Mutations in a minibinder against a bacterial glutamine amidotransferase domain

The target was a bacterial CobB/CobQ-like glutamine amidotransferase domain-containing protein.

Target sequence: MYAQKDFLISKRDEGAVFLGICGGYQLFGHYYQPFDGERLLGVSLLDVYTVAGKKRFIGNVTARTSFLTPETLVGFENHSGLTYLQGDTIPLAVLSVGNGNNGKDNSEGARFKNVFGTYLHGSLLPKNPHFADYLIKLALEKRYNDNINLSALDDAFEMAAHNSVVGKAY

Starting binder sequence: SDLVQVVYFDADGKPHSREVSARDRAQIIRAIDAALSRATGDLQEALQNLLSRGDDVFVIVDDDDDGRFRVVAFSASSS

Predicted starting complex, target first:
């Protein structure tokens, strides 16, 4: 039971940036339904729910976003929960390689407002520096209501590693 | 100013923060990743405390191999 649910939803609606990874992504939904027993309730920051699945999705993931440049996210999945999106919550990305949310609808992760959920690990932000930059910029621009000039980062090495994973066609 | 903080809670409930330059995003990413590897504690308490520290919260929630949640916040300095 999360007494802070209304507080968290209020912060979301004010534009706070949240990133939930794996179990954190599942927590951001409405519930996790195990094979046996009661639902494990989430905080409902995202209009998603998760049910236990029989297969374990393990492997490299490549997916495409609608909001990043370059558009790709890369990572590693390791989960058996099957996540389903509802309402105004949209996929974080569309799969090129991997199983993603449920292995059926070609979606990976979820987004609603500035709340982001993903199954990508491995480490997510170091492997996707453009995504890290996007999230940091969102948080800072919201806070200052001013043009925040983040220093240009030389992340060429990190982007080369990202692009190499994309090219492997996992 | 030009500083941001990465904040997490340890197993004893003690807050930890590290200041990094907003100009060095690679350092910010490394600080977040390091904080995630060390973060632990009561999920509800950590979220409440982190989100009440200021207006500018980028909150990361992940889990570890033991099924415990790790919570890290990135906060730009308040005025």
């Amino acid at each position: 039971m999360y007494a802070q649910k209304d507080f968290l939803i209020s912060k979301r609606d004010e534009g706070a940036v949240f990133l939930g990874i794996c179990g954190g992504y599942q927590l951001f939904g409405h519930y996790y339904q195990p094979f046996d027993g009661e639902r494990l309730l989430g905080v409902s920051l995202l209009d998603v729910y998760t049910v236990a699945g029989k297969k374990r999705f393990i492997g490299n993931v490549t997916a495409r976003t609608s909001f990043l440049t370059p558009e790709t996210l890369v990572g590693f999945e390791n989960h058996s929960g099957l996540t389903y999106l509802q309402g105004d919550t949209i996929p974080l990305a569309v799969l090129s390689v991997g199983n993603g949310n449920n292995g059926k609808d070609n979606s990976e992760g979820a987004r609603f407002k500035n709340v982001f959920g993903t199954y990508l690990h491995g480490s997510l932000l170091p492997k996707n520096p453009h995504f890290a930059d996007y999230l940091i910029k969102l948080a800072l621009e919201k806070r200052y209501n001013d043009n925040i000039n983040l220093s240009a980062l030389d992340d060429a090495f990190e982007m080369a590693a990202h692009n190499s994973v994309v090219g492997k066609a996992y | 100013s030009d500083l941001v903080q990465v904040v997490y809670f340890d197993a004893d409930g003690k807050p930890h923060s590290r200041e990094v330059s907003a100009r060095d995003r690679a350092q910010i990413i490394r600080a977040i990743d390091a904080a995630l590897s060390r973060a632990t504690g009561d999920l509800q308490e950590a979220l409440q405390n982190l989100l009440s520290r200021g207006d500018d919260v980028f909150v990361i929630v992940d889990d570890d191999d033991d099924g415990r949640f790790r919570v890290v916040a990135f906060s730009a300095s308040s005025s």

All structures and binding effects described here were computed, not measured.

1. Q48→Y changed a glutamine in the binder's second helix that only grazed target Q4. In predicted binding it was a loser by a wide margin, and the starting design remained the current lead. The tyrosine found no stable partner, and binder D56 lost its salt bridge to target R143, although new contacts formed with target S151 and D155. The bulky ring may have disturbed how the binder sat.

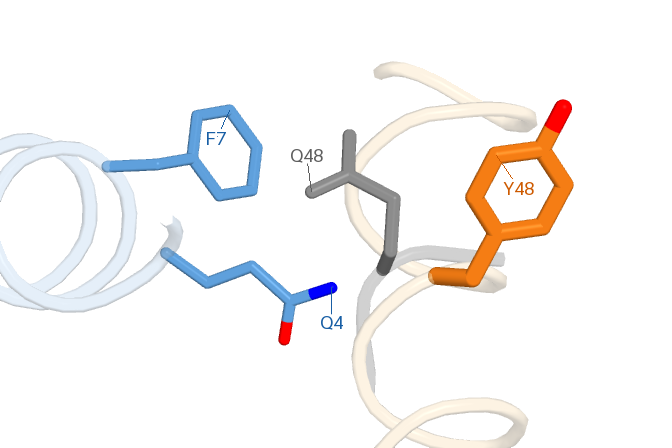
Q48→Y beside target Q4 and F7, with the old side chain in gray, the new one in orange and target residues in blue. Here and below, any dashes link polar atoms that lie close in one sampled model; some don't hold up in repeat predictions, and the text doesn't count them.

2. I60→V shortened a side chain in the binder's third strand, which paired with the target strand running from V17 to I21. I60 had rested against target L19. The variant's predicted affinity came out far behind that of the current lead. No reliable binding pose emerged, leaving the cause uncertain, but even one carbon fewer may have left a hydrophobic gap beside the paired strands.

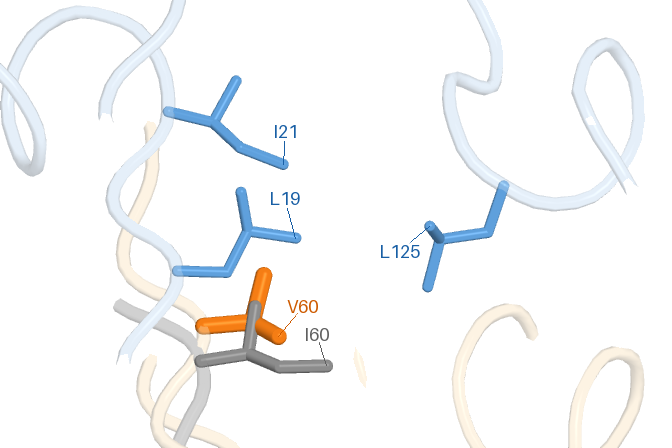
I60→V with target L19, I21 and L125.

3. R25→Y + E45→K altered the binder's first and second helices. R25 had formed a salt bridge with target D133, while E45 had no lasting target contact. The pair rendered the binder far less potent in predicted binding. The complex could not be modelled with confidence. Removing the positive charge opposite D133 was a plausible cause, although the charge reversal at binder position 45 could also have contributed.

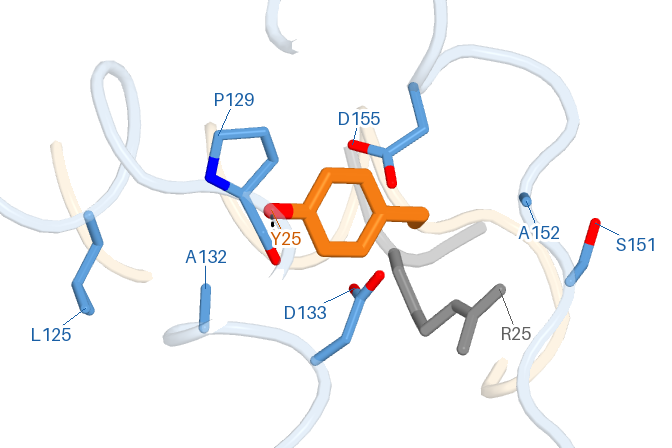
R25→Y with target D133 and nearby residues, including P129 and D155.

4. I28→F + D55→N replaced a first-helix residue lying against target I136 and a loop residue that brushed target K142. According to the prediction, the pair made the binder worse at holding the target. F28 still met I136, but N55 had no steady partner, and the binder shifted, drawing its F74 away from I136. Either the larger ring or the lost negative charge could have been responsible.

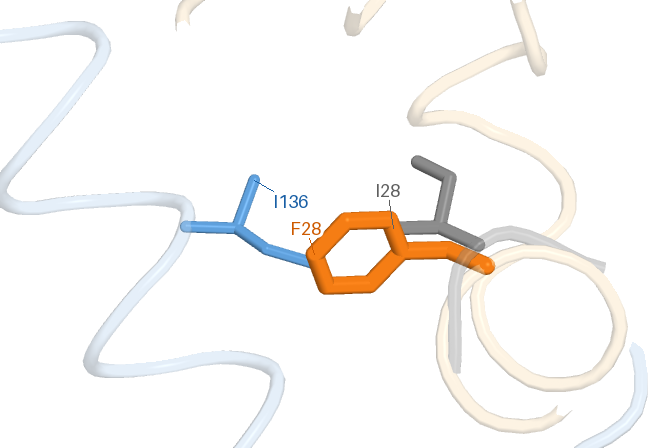
I28→F next to target I136.

5. R25→W + L43→I removed the binder's salt bridge to target D133 and changed a second-helix leucine that contacted target L27. The combination was a heavy loser in modelled binding and gave no trustworthy pose. Like tyrosine, tryptophan could not supply a positive charge, so both results were consistent with a need for one at binder position 25. However, isoleucine also suits helices less well than leucine, and neither mutation was isolated.

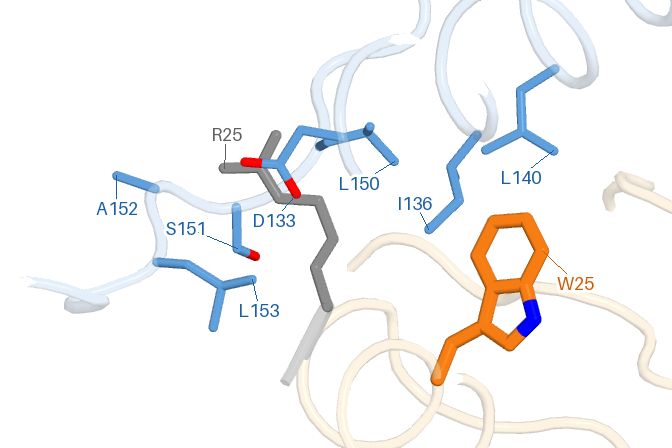
R25→W laid onto the earlier design's pose, with target D133, I136, L140 and L153.

6. I29→V + I60→V trimmed two binder isoleucines. I29, in the first helix, had touched target L125, P126 and A132, and I60 had touched target L19. Set against the current lead, the variant came out far behind in predicted affinity. Its placement on the target was again unresolved. Because I60→V had done the same alone, this design said little about position 29.

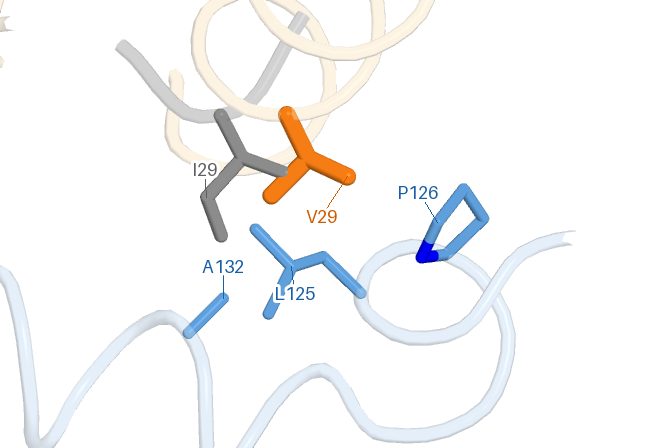
I29→V with target L125, P126 and A132.

7. S52→E + F58→L changed a second-helix serine with no steady target contact and a third-strand phenylalanine lying against target V17, L19 and L135. The mutations rendered the binder more potent in predicted binding, and this design became the current lead. E52 made no lasting contact, and L58 retained only V17. The pose shifted: binder L47 reached target Q4, binder Q48 hydrogen-bonded to it, and the backbone of binder G54 bonded to target K11, while binder D56 let go of target R143. The smaller leucine may have let the second helix settle closer, although a contribution from E52 could not be excluded.

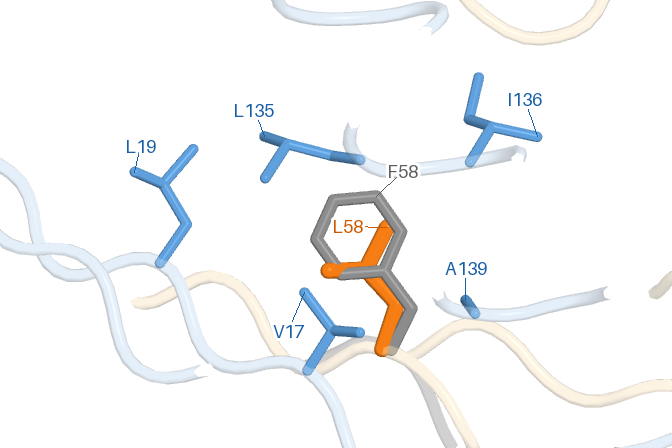
F58→L with target V17, L19, L135, I136 and A139.

8. V7→S + V57→D replaced valines in the binder's first and third strands. V7 had no stable target contact, whereas V57 had made a backbone hydrogen bond with target V17 and touched target A139. The prediction was that the pair made the binder worse at holding the target. D57 gained a salt bridge to target R143, but the backbone bond to V17 disappeared, as did that between binder G54 and target K11. Serine favors strands less than valine and might have loosened the binder's sheet, but this design could not separate the mutations.

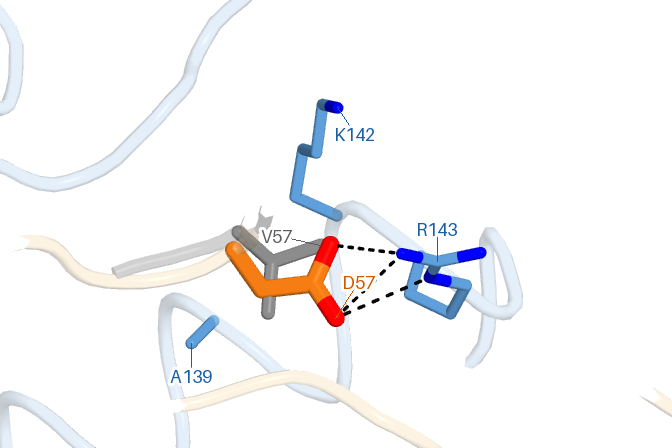
V57→D with target A139, K142 and R143.

9. D33→L made a residue in the binder's first helix hydrophobic where it touched target P126. The mutation was neutral for predicted binding and was not kept. Leucine met the same proline and gained no other partner, suggesting that this contact depended little on charge.

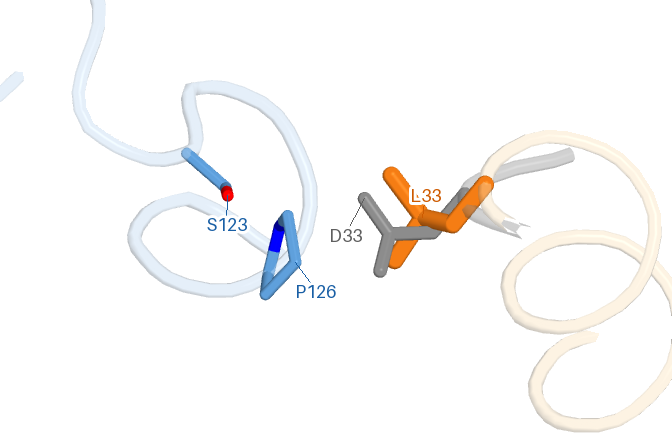
D33→L beside target S123 and P126.

10. V57→D was next made alone, at the binder position that paired with the backbone of target V17 and touched target A139. Its predicted affinity came out ahead, making it the current lead. D57 kept both interactions and added a salt bridge to target R143, which binder D55 also engaged. An acidic side chain probably suited the site because it complemented that arginine without breaking the strand pairing. The comparison implicated V7→S in the loss seen in design 8.

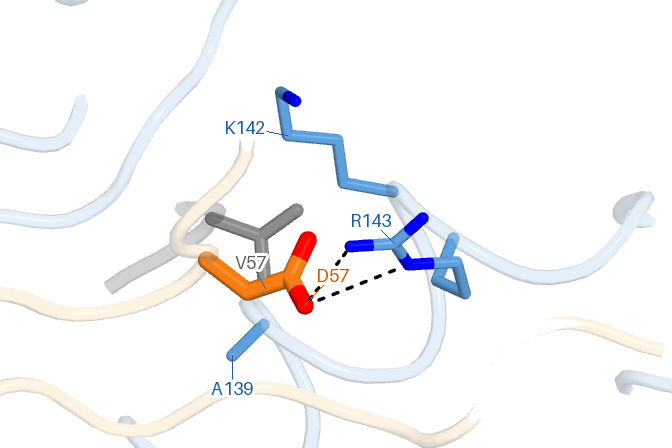
V57→D and the target residues A139, K142 and R143.

11. D63→Q changed a residue in the binder's third strand that lay against target G23 and hydrogen-bonded to its backbone. It left the binder neither more nor less potent in predicted binding, and D63 was retained. Glutamine stayed in contact with G23 but lacked the hydrogen bond, which therefore seemed dispensable.

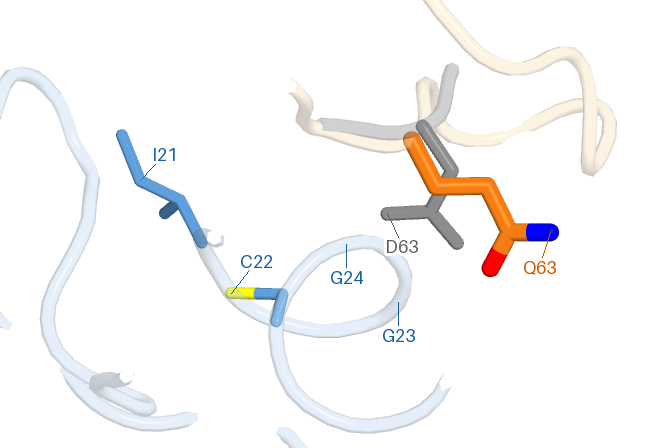
D63→Q with target I21, C22, G23 and G24.

12. F74→M + A76→V altered the binder's fourth strand where it faced a target helix. F74 had contacted target A139 and L140, and A76 had contacted target R143 and Y144. According to the prediction, the pair made the binder better at holding the target, and this design became the current lead. M74 only skimmed its partners, and V76 kept R143. Binder I29 and I32 moved onto target I136, while binder F69 left target G24 and L27. Flexible methionine may have allowed a better fit around I136, or valine may have steadied the strand; neither was tested alone.

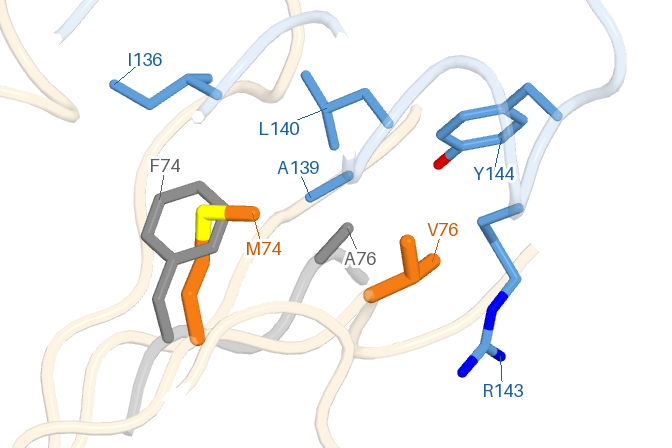
F74→M + A76→V with target I136, A139, L140, R143 and Y144.

13. I29→V shortened the first-helix residue that now touched target A132 and I136. The mutation proved neutral for modelled binding and was not carried forward. Valine contacted target L125 instead, so this hydrophobic patch appeared to accept either side chain. Although the background had changed, the result supported I60→V as the main problem in design 6.

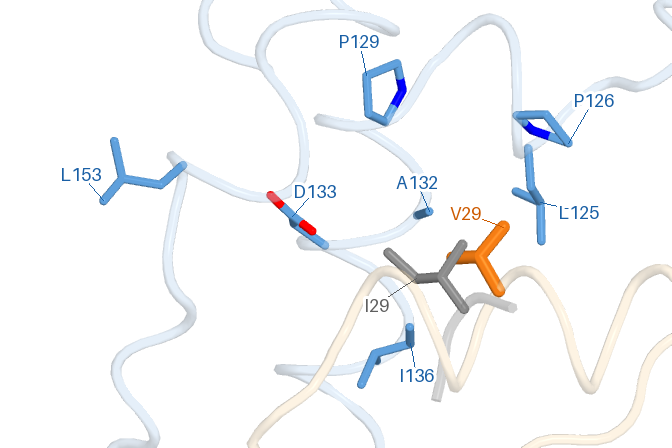
I29→V among target residues including L125, P126, A132 and I136.

14. D33→L was repeated on the current lead, where binder D33 still touched target P126. The variant's predicted affinity came out about even, and the aspartate stayed. Leucine again met only P126, so the extra hydrophobic surface apparently had little to bury itself against.

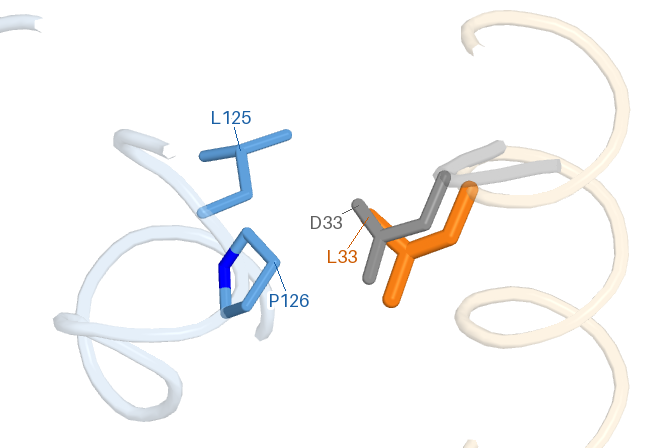
D33→L near target L125 and P126.

15. L47→M + Q48→V changed neighbors in the binder's second helix. L47 had lain against target Y2 and Q4, and Q48 had hydrogen-bonded to Q4. The mutations rendered the binder less potent in predicted binding. M47 contacted target L8 instead, V48 scarcely reached Q4, and binder L43 lost target Y2. Valine's side chain cannot form hydrogen bonds and favors helices less than glutamine, but the altered packing at position 47 may have mattered as well.

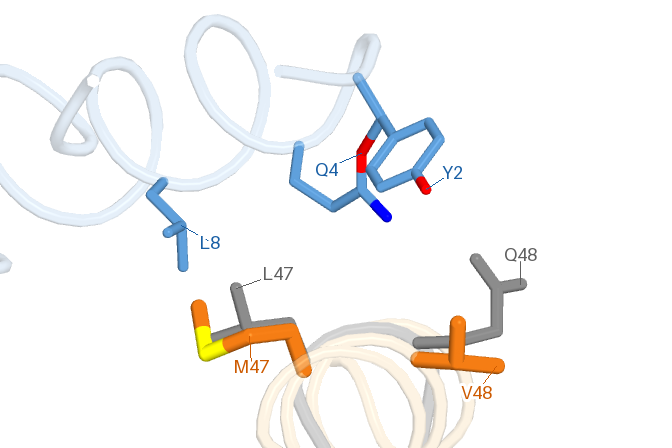
L47→M + Q48→V with target Y2, Q4 and L8.

16. G54→I added a side chain in the loop after the binder's second helix, where the glycine backbone had bonded to target K11. The mutation was predicted to make the binder worse at holding the target. Isoleucine reached target F7, L8, K11 and F18, yet the hydrogen bond was lost, and binder I29 and I32 left target I136. Glycine may have permitted a loop shape that a branched residue could not adopt, at a cost exceeding the value of the new packing.

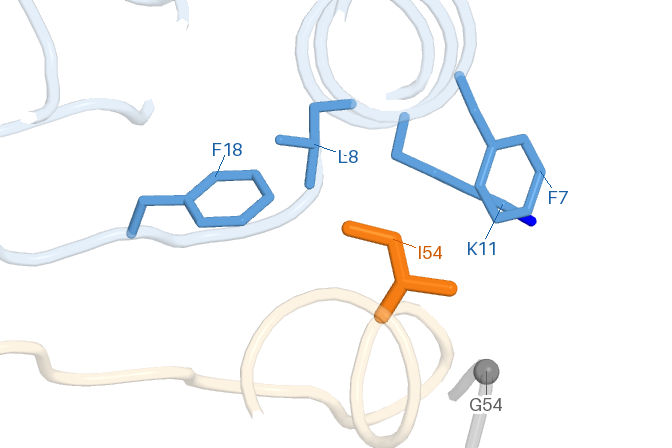
G54→I with target F7, L8, K11 and F18, the old binder laid onto the new pose.

17. L58→I + V59→I modified the binder's third strand. L58 had touched target V17, while V59 had paired with the backbone of target V17 and L19 and rested against F18. The combination was neutral for predicted binding and was not adopted. I59 preserved those interactions, and I58 additionally reached target I136 and A139. Binder I29 and I32 lost I136, however, so the packing was probably redistributed with no net benefit.

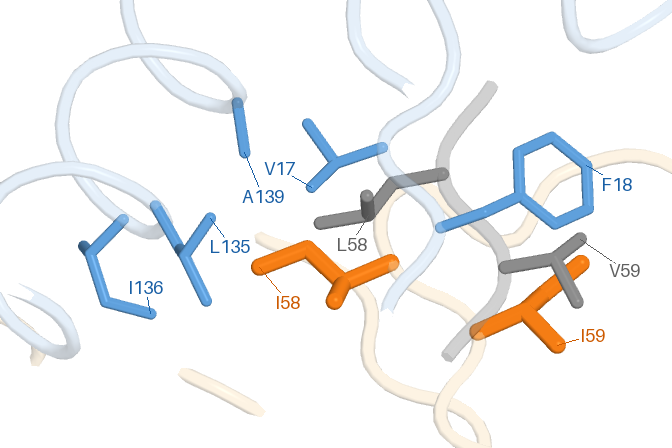
L58→I + V59→I with target V17, F18, L135, I136 and A139.

18. F9→I + Q44→L changed a first-strand residue with no lasting target contact and a second-helix residue lying against target Y2. The variant came out far behind the current lead in predicted affinity. The pose shifted, L44 met target Q4 instead, and binder L47 lost Y2, while binder I29 and I32 lost target I136. I9 still had no steady partner. Removing the phenylalanine might have disturbed the binder's fold, or leucine might have displaced the helix.

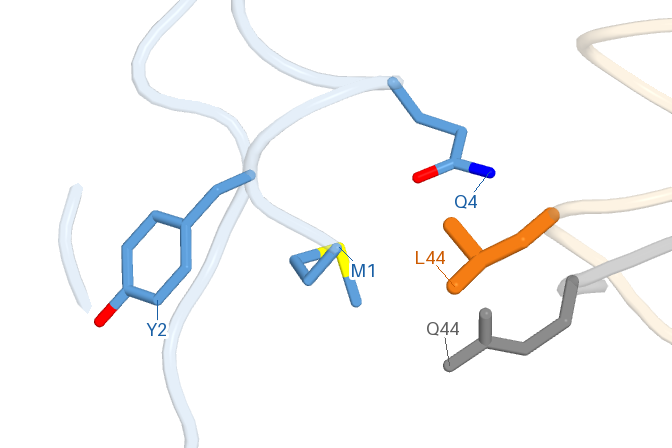
Q44→L with target M1, Y2 and Q4.

The best design overall was design 12, which carried S52→E + V57→D + F58→L + F74→M + A76→V. It was predicted to bind far better than the starting design, and its interface was modelled with confidence.

Final binder sequence: SDLVQVVYFDADGKPHSREVSARDRAQIIRAIDAALSRATGDLQEALQNLLERGDDDLVIVDDDDDGRFRVVAMSVSSS

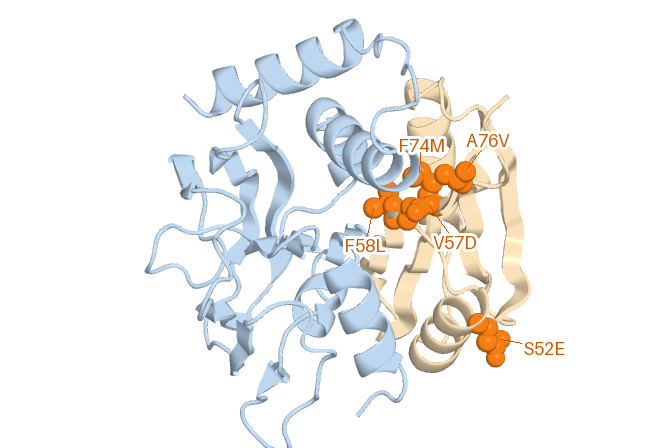
The final complex, with the target in pale blue, the binder in pale orange and side chains that differ from the start as orange spheres.

The predictions favored a binder whose third strand paired with target V17, L19 and I21 through the backbones of positions 57, 59 and 61. Along that strand, they favored aspartate at 57 opposite target R143, an aliphatic residue at 58 and isoleucine at 60 against target L19. In the first helix, the preferred design placed arginine at 25 opposite target D133 and hydrophobic residues at 28, 29 and 32 around target I136. In the second, it set L43, Q44, L47 and L51 against target Y2, Q4, F7 and L27, with Q48 hydrogen-bonded to Q4 and glycine in the following loop at 54. Methionine at 74 and valine at 76 were favored as a pair, while binder positions 29, 33 and 63 tolerated the alternatives tried.

The clearest changes to avoid were valine at binder position 60, tyrosine at 48 and isoleucine at 54. Aromatic residues at 25 and substitutions at the non-contacting positions 7 and 9 were also disfavored, although these were tested only alongside other mutations. Across the series, the predictions favored matched charges and intact backbone hydrogen bonds over added hydrophobic bulk.